User: The target is a bacteriocin immunity protein from Leuconostoc, and the binder is a 90-residue minibinder.
Target sequence: MFKNNDQKFLMSFVSNHANLTDAEKNIISKTLNQLNDQHVSQYREMGLLTHSLQILSLNCKLSTDGLLLLKKLHQKDWFVGILYNLRFLR
Starting binder sequence: MSERERKIARLEKIRDDIREYYQAYKAGDPSAMKKAVEALEEAKEVVKEDFPEAVEPFERLMRLILEEGLMELAAGKAHSFILMLIDKLQ

A model of the two together, with the target as the first chain:
Amino acid sequence: MFKNNDQKFLMSFVSNHANLTDAEKNIISKTLNQLNDQHVSQYREMGLLTHSLQILSLNCKLSTDGLLLLKKLHQKDWFVGILYNLRFLR
Amino acid sequence: MSERERKIARLEKIRDDIREYYQAYKAGDPSAMKKAVEALEEAKEVVKEDFPEAVEPFERLMRLILEEGLMELAAGKAHSFILMLIDKLQ
């Protein structure tokens, strides 16, 4: 089982939300695999997950469970997540 | 209706407009990026008194489109950011 808070959060979310689509599950699974790697930036990987969900939403492919995940990611790391996503753009 | 409710309704419209303009951009509509910038300016004006910390993020999103042409990145971040601001107003 994964040992960091982001991994535990995502695992719990997947376990508790049965209506995630295959696309959403694939994105989350990819993130979980990356979070296993001690040399990967955990903060960057959670930002990439957030972006992937945003793109699904823009393409009208985000489920209600996927939207809930996106909102929880913002609530949990709202200030940090926004600064991460925007500061690389200047 | 209250001022808060008017702001929420306006942000919901802007959220939906940004999705529409993103789809138009993907379809090759040359006006989509300008319309998205105008929507971002409007969202900034709607929230600037309640969330002065949102002004700079919206301005950065507008620059992403105007200066870098990064419509998908800007639209995704804007859509997500507006969702969060709506939640905070409720």
The structures are models, and whether a change strengthens, weakens or preserves binding is also a computed judgement, not a measurement. Take Arg19Lys + Leu83Gly, in the binder's helices 1 and 4. Does this variant leave the predicted binding affinity intact?

Reply: No, predicted affinity drops, so the starting design stays the current lead. There, binder Arg19 hydrogen-bonds to target Ser57, both its side chain and its backbone, and rests against Cys60. Leu83 only grazes target Leu67. The variant has no reliable modelled placement, so its new contacts can't be read. Lysine keeps the positive charge but has fewer hydrogen-bonding groups than arginine, which may matter at Ser57. The two substitutions came together, so neither can be blamed alone.

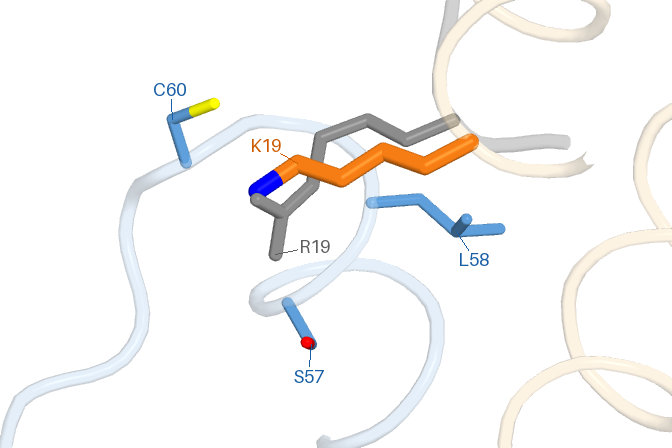
Arg19Lys on the binder, with the old side chain in gray, the new one in orange and target residues Ser57, Leu58 and Cys60 in blue. In every panel, a dashed line is a polar contact in that particular model; the discussion ignores those that don't recur across predictions.

User: Next is Gly76Asp, on helix 4. If we introduced it, should we expect the binder to improve?

Reply: No, expect a decline in predicted binding; the starting design remains the lead. Gly76 has no side chain and lies lightly against target Gln54 and Leu58. The model gives no trustworthy pose for the aspartate version. A plausible reason is that a charged side chain suits this close spot beside Leu58 poorly.

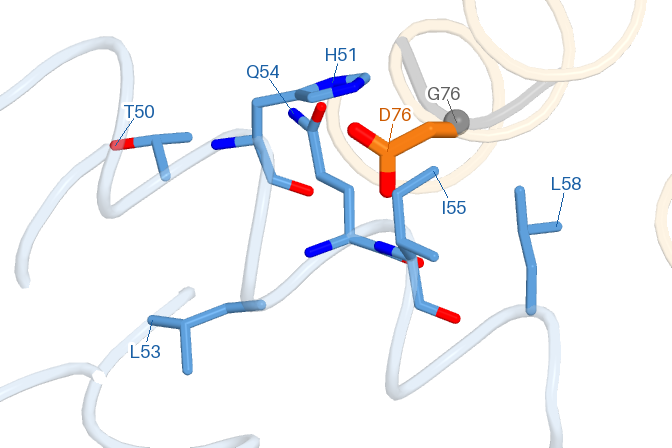
Gly76Asp laid onto the earlier design's pose, near target residues Thr50, His51, Leu53, Gln54, Ile55 and Leu58.

User: Back on helix 1, is Tyr22Gln harmful or helpful?

Reply: Harmful, apparently: predicted binding falls, and tyrosine stays. In the lead, the ring of binder Tyr22 lies against target Leu58. No dependable pose is available with glutamine, so what replaces that contact is unknown. Glutamine is polar and lacks the ring, so it probably makes a poorer partner for a greasy leucine.

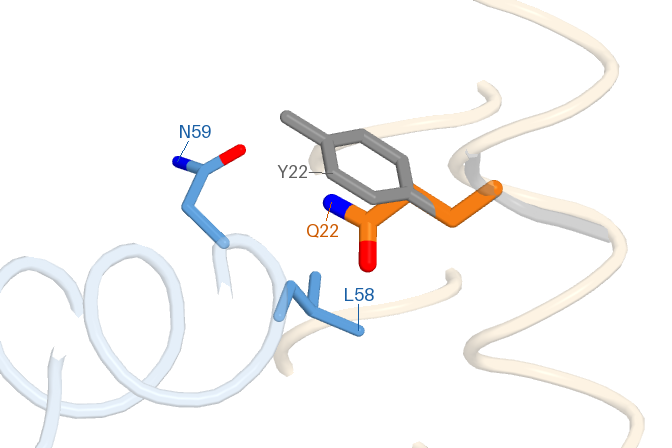
Tyr22Gln laid onto the earlier design's pose, beside target residues Leu58 and Asn59.

User: Consider Pro57Phe + Asp87Tyr, which changes helix 3 and the end of helix 4. Is the variant worth synthesizing if my goal is tighter binding?

Reply: No, it probably binds worse, according to the prediction, and neither substitution is carried forward. Binder Pro57 sits against target Leu86, while Asp87 lies at the fringe, near target Lys71 and Gln75. The variant lacks a confident model, so its contacts are unknown. One possible cost is the loss of Asp87's negative charge near the positive Lys71. The pair doesn't show how much either substitution contributes.

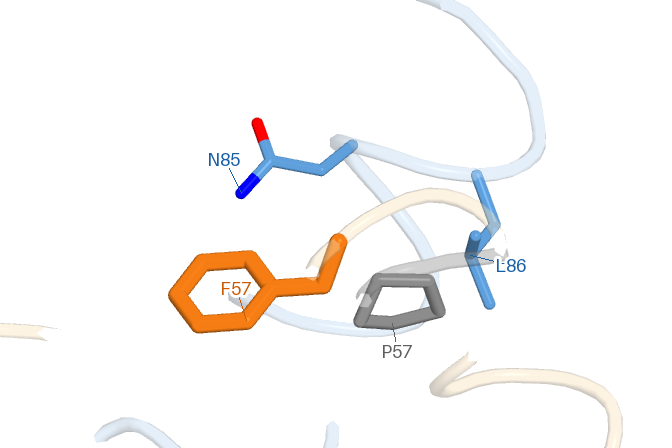
Pro57Phe on the binder, near target residues Asn85 and Leu86.

User: I'm deciding whether to order the Ala75Asn variant, changed on helix 4. Does it bind the target better or worse than the current lead?

Reply: Worse; predicted binding drops, and Ala75 is kept. This small, nonpolar side chain touches target Leu58, the same leucine that Tyr22 meets from helix 1. The asparagine version can't be placed with confidence. Asparagine is larger and polar, so it may both crowd Leu58 and offer it a less suitable surface.

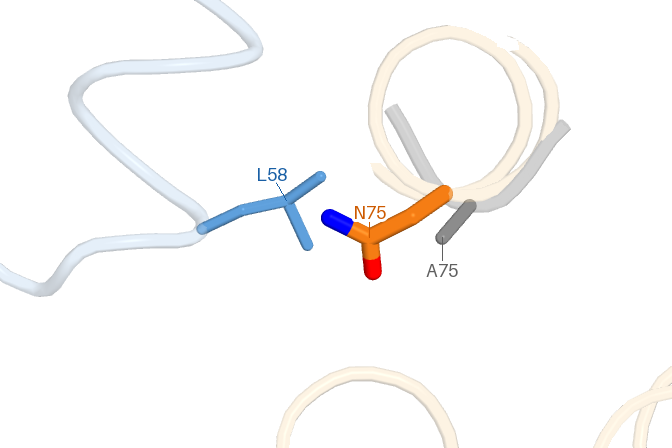
Ala75Asn laid onto the earlier design's pose, facing target residue Leu58.

User: Now Arg60Glu on helix 3, which reverses a charge. Does it leave the predicted affinity of the binder intact?

Reply: Yes, predicted affinity is about the same, so the lead doesn't change. Binder Arg60 only skims target Leu86 and Arg87; Glu60 sits more firmly against both. Nearby, binder Glu56 gains contact with target Leu83 and a salt bridge with Arg87. In exchange, Leu73 loses its contact with target Leu89, and Ser80 no longer rests against His74. These gains and losses may roughly cancel.

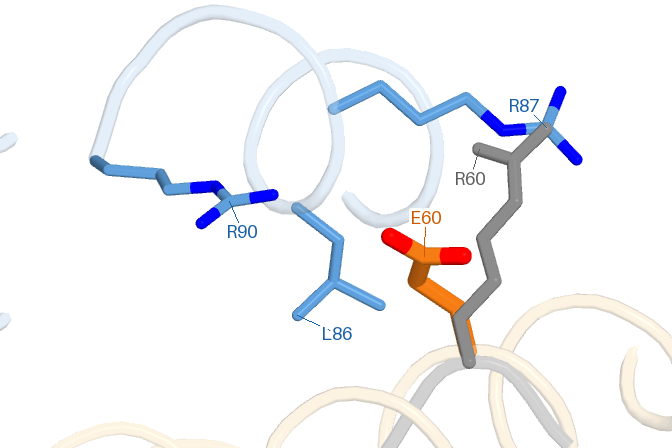
Arg60Glu on the binder, near target residues Leu86, Arg87 and Arg90.

User: If we introduced Glu72Tyr, near the start of helix 4, should we expect the binder to improve?

Reply: No, expect a decline in predicted binding, with Glu72 retained. In the lead, Glu72 lies against target Ile55. Tyrosine could in principle suit a nonpolar neighbor, but the model finds no convincing pose for it. Its bulk may be hard to fit here, though the available contacts don't settle the reason.

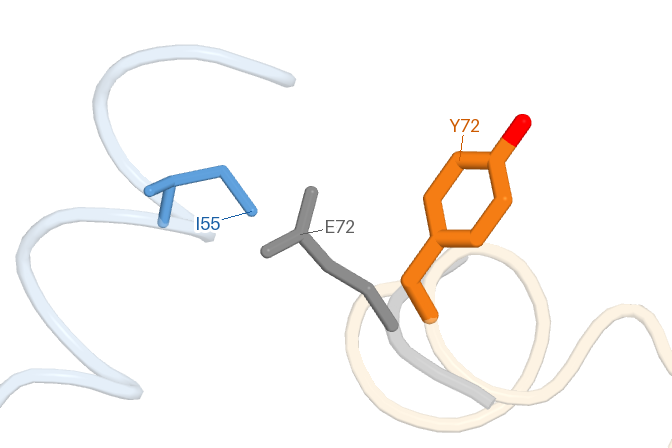
Glu72Tyr on the binder, near target residue Ile55.

User: Gly76Ala adds just a methyl group at the helix 4 position discussed earlier. Is it harmful or helpful?

Reply: Helpful, apparently: predicted binding improves, and Gly76Ala is carried into the new lead. Glycine made only slight contact with target Gln54 and Leu58, whereas Ala76 rests properly against Gln54 and Ile55. Elsewhere, Arg19 gains a hydrogen bond to the backbone of target Leu58, and Lys77 gains both contact and a hydrogen bond with Gln54. Gln23 loses its hydrogen bond to Leu58's backbone, and Ser80 loses its packing against His74. A small nonpolar group probably fills this spot without crowding it.

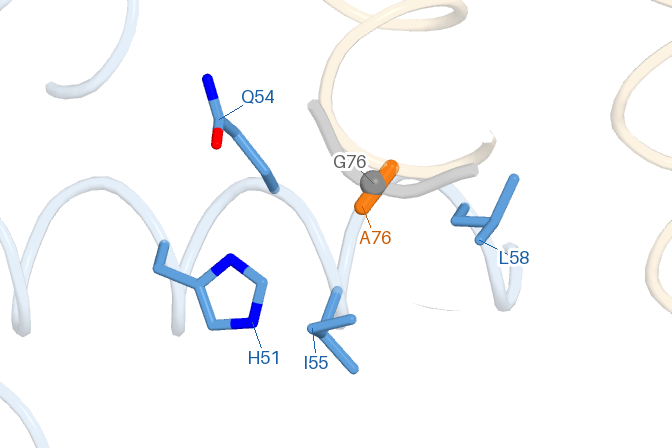
Gly76Ala on the binder, with target residues His51, Gln54, Ile55 and Leu58.

User: With Ala76 in place, consider Pro57Ile on helix 3. Is that variant worth synthesizing for tighter binding?

Reply: Probably not; predicted binding looks unchanged, and proline stays. In the current lead's model, Pro57 touches target Phe79 and Leu83. Ile57 keeps both and adds Ile82, but binder Leu64 loses its contact with target Leu86. The extra nonpolar contact at one position may simply be offset by the loss at the other.

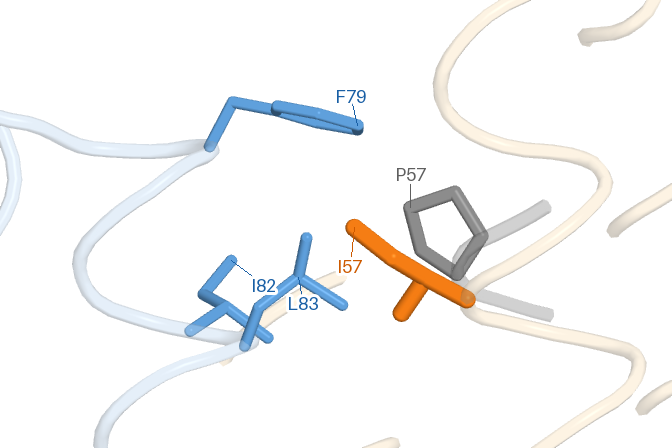
Pro57Ile on the binder, near target residues Phe79, Ile82 and Leu83.

User: What about a much larger side chain there? I'm deciding whether to order Pro57Trp. Does it bind better or worse than the current lead?

Reply: Neither; it's predicted to be about the same, so Pro57 remains. Trp57 keeps the contacts with target Phe79 and Leu83 and also reaches Trp78 and Ile82, while binder Arg60 loses its contact with Leu83. Like isoleucine, tryptophan touches more of the target without a predicted gain. This position seems to tolerate nonpolar side chains of different sizes.

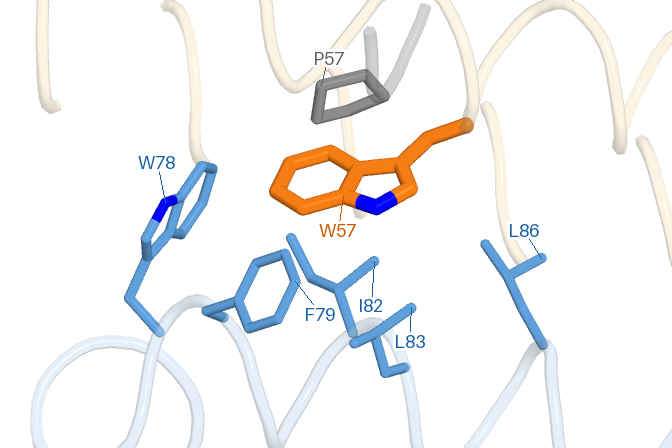
Pro57Trp on the binder, near target residues Trp78, Phe79, Ile82, Leu83 and Leu86.

User: On helix 4, does Met84Ile leave the predicted binding affinity intact?

Reply: No, predicted affinity drops, and Met84 is kept. The methionine lies against target His74 and Trp78; Ile84 keeps His74 but loses Trp78. Other binder contacts go too: Arg60 with Leu83, Leu64 with Leu86 and Ala76 with Ile55. Isoleucine is shorter than methionine and branched near the backbone, so it may fill this site less well.

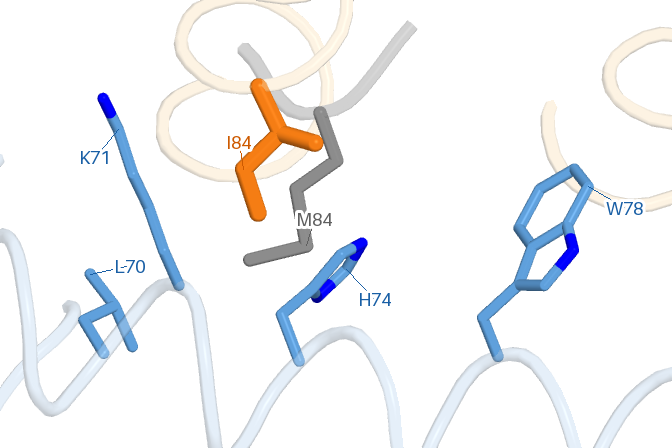
Met84Ile on the binder, near target residues Leu70, Lys71, His74 and Trp78.

User: If we introduced Arg60Lys on helix 3, keeping the positive charge, should we expect the binder to improve?

Reply: No, expect no meaningful change in predicted binding; Arg60 stays in the lead. Both the old arginine and the new lysine touch target Leu83. The one loss listed is between binder Pro57 and that same leucine. With charge and local contact both preserved, a neutral result is unsurprising.

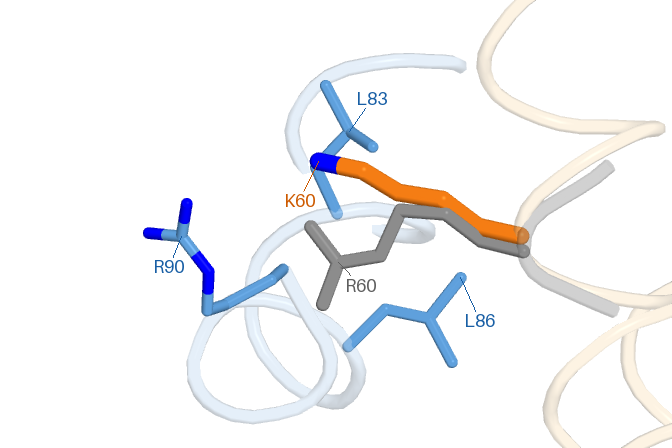
Arg60Lys on the binder, near target residues Leu83, Leu86 and Arg90.

User: Returning to helix 4, is Ala76Thr harmful or helpful?

Reply: Harmful, apparently: predicted binding falls, and alanine is retained. Thr76 still touches target Gln54 and Ile55, so the direct contacts look preserved. Binder Glu53 gains contact with target Trp78, but Pro57 loses Leu83 and Glu72 loses Ile55. Threonine is bulkier and more polar than alanine, which may disturb the fit even though it reaches the same neighbors.

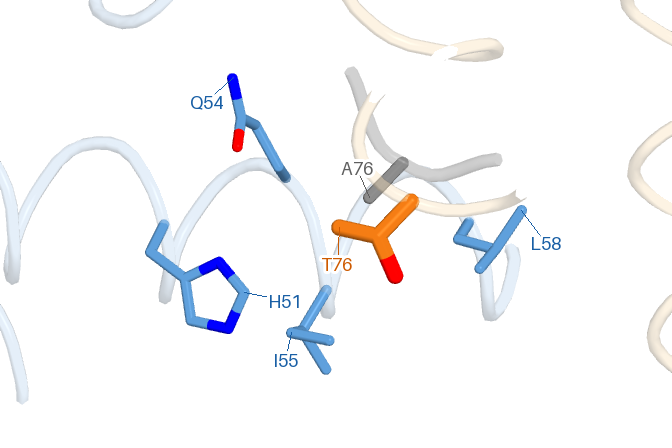
Ala76Thr on the binder, near target residues His51, Gln54, Ile55 and Leu58.

User: Glu53Asp + Met84Ile pairs a helix 3 change with the helix 4 one seen before. Is this variant worth synthesizing?

Reply: No, it probably binds worse, on the prediction, so both original residues stay. Asp53 keeps Glu53's contact with target Phe79, and here Ile84 keeps both His74 and Trp78. The losses lie elsewhere: Arg19's hydrogen bond to Leu58's backbone, Leu64's contact with Leu86 and Leu73's with Leu89. Met84Ile was also unfavorable alone, so it may contribute, but the effect of Glu53Asp isn't isolated.

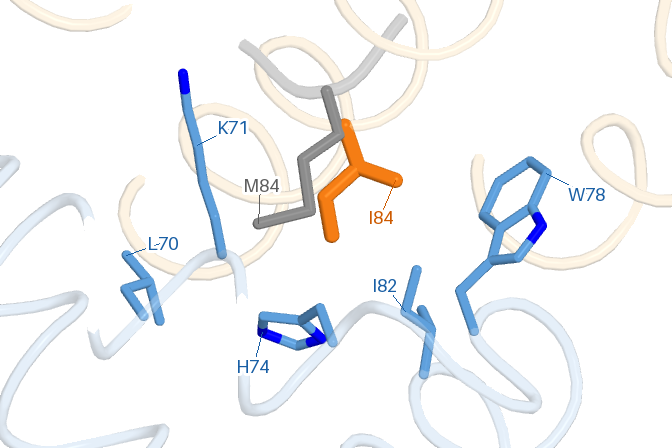
Met84Ile from the paired variant, near target residues Leu70, Lys71, His74, Trp78 and Ile82.

User: I'm deciding whether to order Phe81Met, also on helix 4. Does it bind better or worse than the current lead?

Reply: Better; predicted binding improves by a large margin, and Phe81Met joins Gly76Ala in the new lead. Phe81 touches target Trp78, Phe79 and Ile82. Met81 keeps Phe79 and Ile82 but gives up Trp78, while binder Asp87 gains contact with target Lys71. The contacts alone don't account for so large a gain. Methionine is nonpolar and more flexible than phenylalanine, so it may adapt better to this greasy surface.

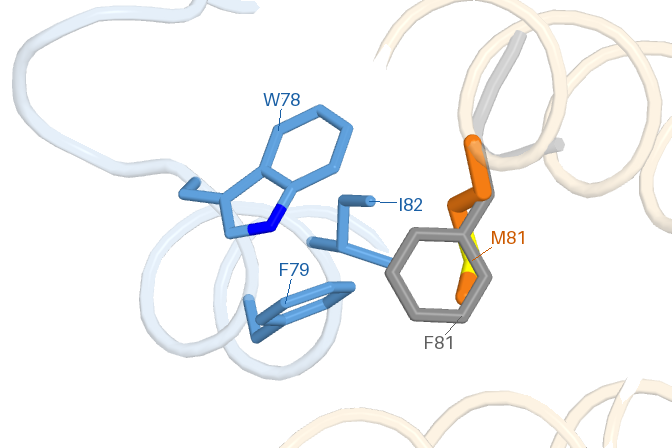
Phe81Met on the binder, near target residues Trp78, Phe79 and Ile82.

User: Now combine Arg60Glu + Lys88Arg, on helix 3 and at the end of helix 4. Does that leave the predicted affinity intact?

Reply: No, predicted affinity actually increases, and both substitutions enter the lead. Glu60 keeps Arg60's contact with target Leu83 and adds a salt bridge with target Arg90. Arg88 stays against Trp78, just as Lys88 did, and binder Glu56 gains contact with Leu83. Placing a negative charge beside Arg90 is a plausible benefit. Still, Arg60Glu alone was neutral in the starting design, and the pair doesn't reveal each substitution's share.

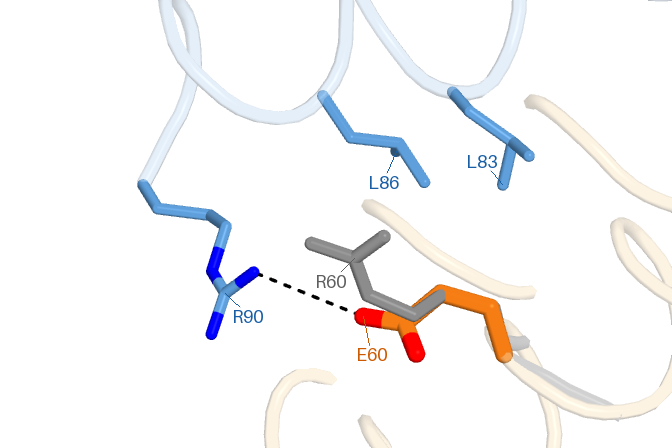
Arg60Glu from the paired variant, near target residues Leu83, Leu86 and Arg90.

User: If we introduced Leu64Met + Lys77Gly, on helices 3 and 4, should we expect the binder to improve?

Reply: No, expect a large decline in predicted binding; neither is carried forward. Lys77 touches target His51, Gln54 and Leu86 and hydrogen-bonds to Gln54. Gly77 has no side chain to do this and only brushes Gln54 and Ile82. Met64 keeps Leu64's contact with Leu86 but loses Arg90. Gln23 gains a hydrogen bond to Asn59 and Leu85 gains Trp78, yet Glu56 loses Leu83, Ala75 loses Leu58 and Ala76 loses Ile55. Losing the lysine side chain is a likely contributor, but this pair alone can't apportion the damage.

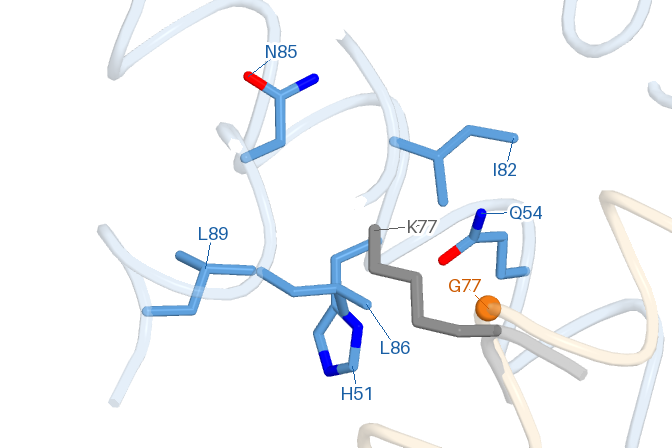
Lys77Gly from the paired variant, near target residues His51, Gln54, Ile82, Asn85, Leu86 and Leu89.

User: Then take Leu64Met by itself, with Lys77 kept. Is it harmful or helpful?

Reply: Harmful, apparently: predicted binding falls, though less severely than with the pair, so Lys77Gly seems to add its own penalty. Leu64 stays. Met64 retains contact with both target Leu86 and Arg90. Binder Glu56 gains a salt bridge with Arg87, and Lys77 gains a hydrogen bond to His51. Glu60 shifts its contact from Leu83 to Leu86, while Leu73 loses Leu86 and Leu89. That lost nonpolar contact may outweigh the gains.

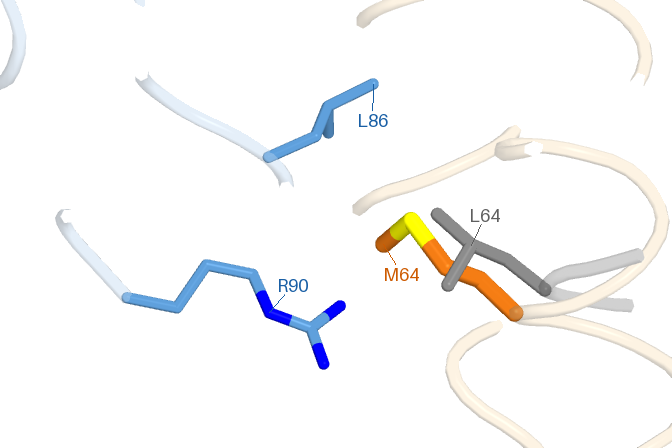
Leu64Met on the binder, near target residues Leu86 and Arg90.

User: Which design is best overall, then?

Reply: It is the lead carrying Arg60Glu, Gly76Ala, Phe81Met and Lys88Arg, predicted to bind far better than the starting design.
Final binder sequence: MSERERKIARLEKIRDDIREYYQAYKAGDPSAMKKAVEALEEAKEVVKEDFPEAVEPFEELMRLILEEGLMELAAAKAHSMILMLIDRLQ

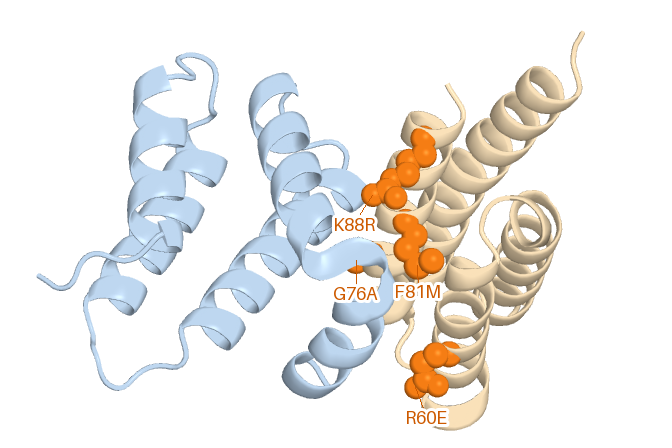
The whole final complex, with the target in pale blue, the binder in pale orange and the side chains that differ from the start as orange spheres.

User: What does this target want from a binder?

Reply: The predictions favor a mostly nonpolar interface built on helices 1, 3 and 4, with polar and charged groups placed to match particular target residues.

Around target Leu58, keep the aromatic Tyr22 and the small Ala75; the polar replacements tried at both are unfavorable. Position 76 favors alanine: glycine is weaker, and aspartate and threonine both do worse. Arg19's hydrogen bonds near Ser57 and Leu58 look worth keeping, though its lysine replacement was tested only alongside another change.

Along target Trp78, Phe79 and Ile82, methionine is favored at 81 over phenylalanine, and at 84 over isoleucine. Leucine is preferred to methionine at 64, so one flexible side chain isn't the answer everywhere. Position 57 is more forgiving: proline, isoleucine and tryptophan are predicted to perform alike, while phenylalanine was tried only in a losing pair.

Keep Lys77 for its contacts with His51, Gln54 and Leu86; glycine there appears costly. Glu72 is preferred to tyrosine beside Ile55. Negative charge also has a place: in the final model, Glu60 and Glu68 pair with target Arg90, and Asp87 with Lys71. The evidence for Glu60 is qualified, since it was neutral alone and favorable only together with Lys88Arg in a later lead.

Above all, avoid judging a substitution by local contacts alone. Threonine at 76 and methionine at 64 keep their immediate neighbors, yet both are predicted to weaken binding.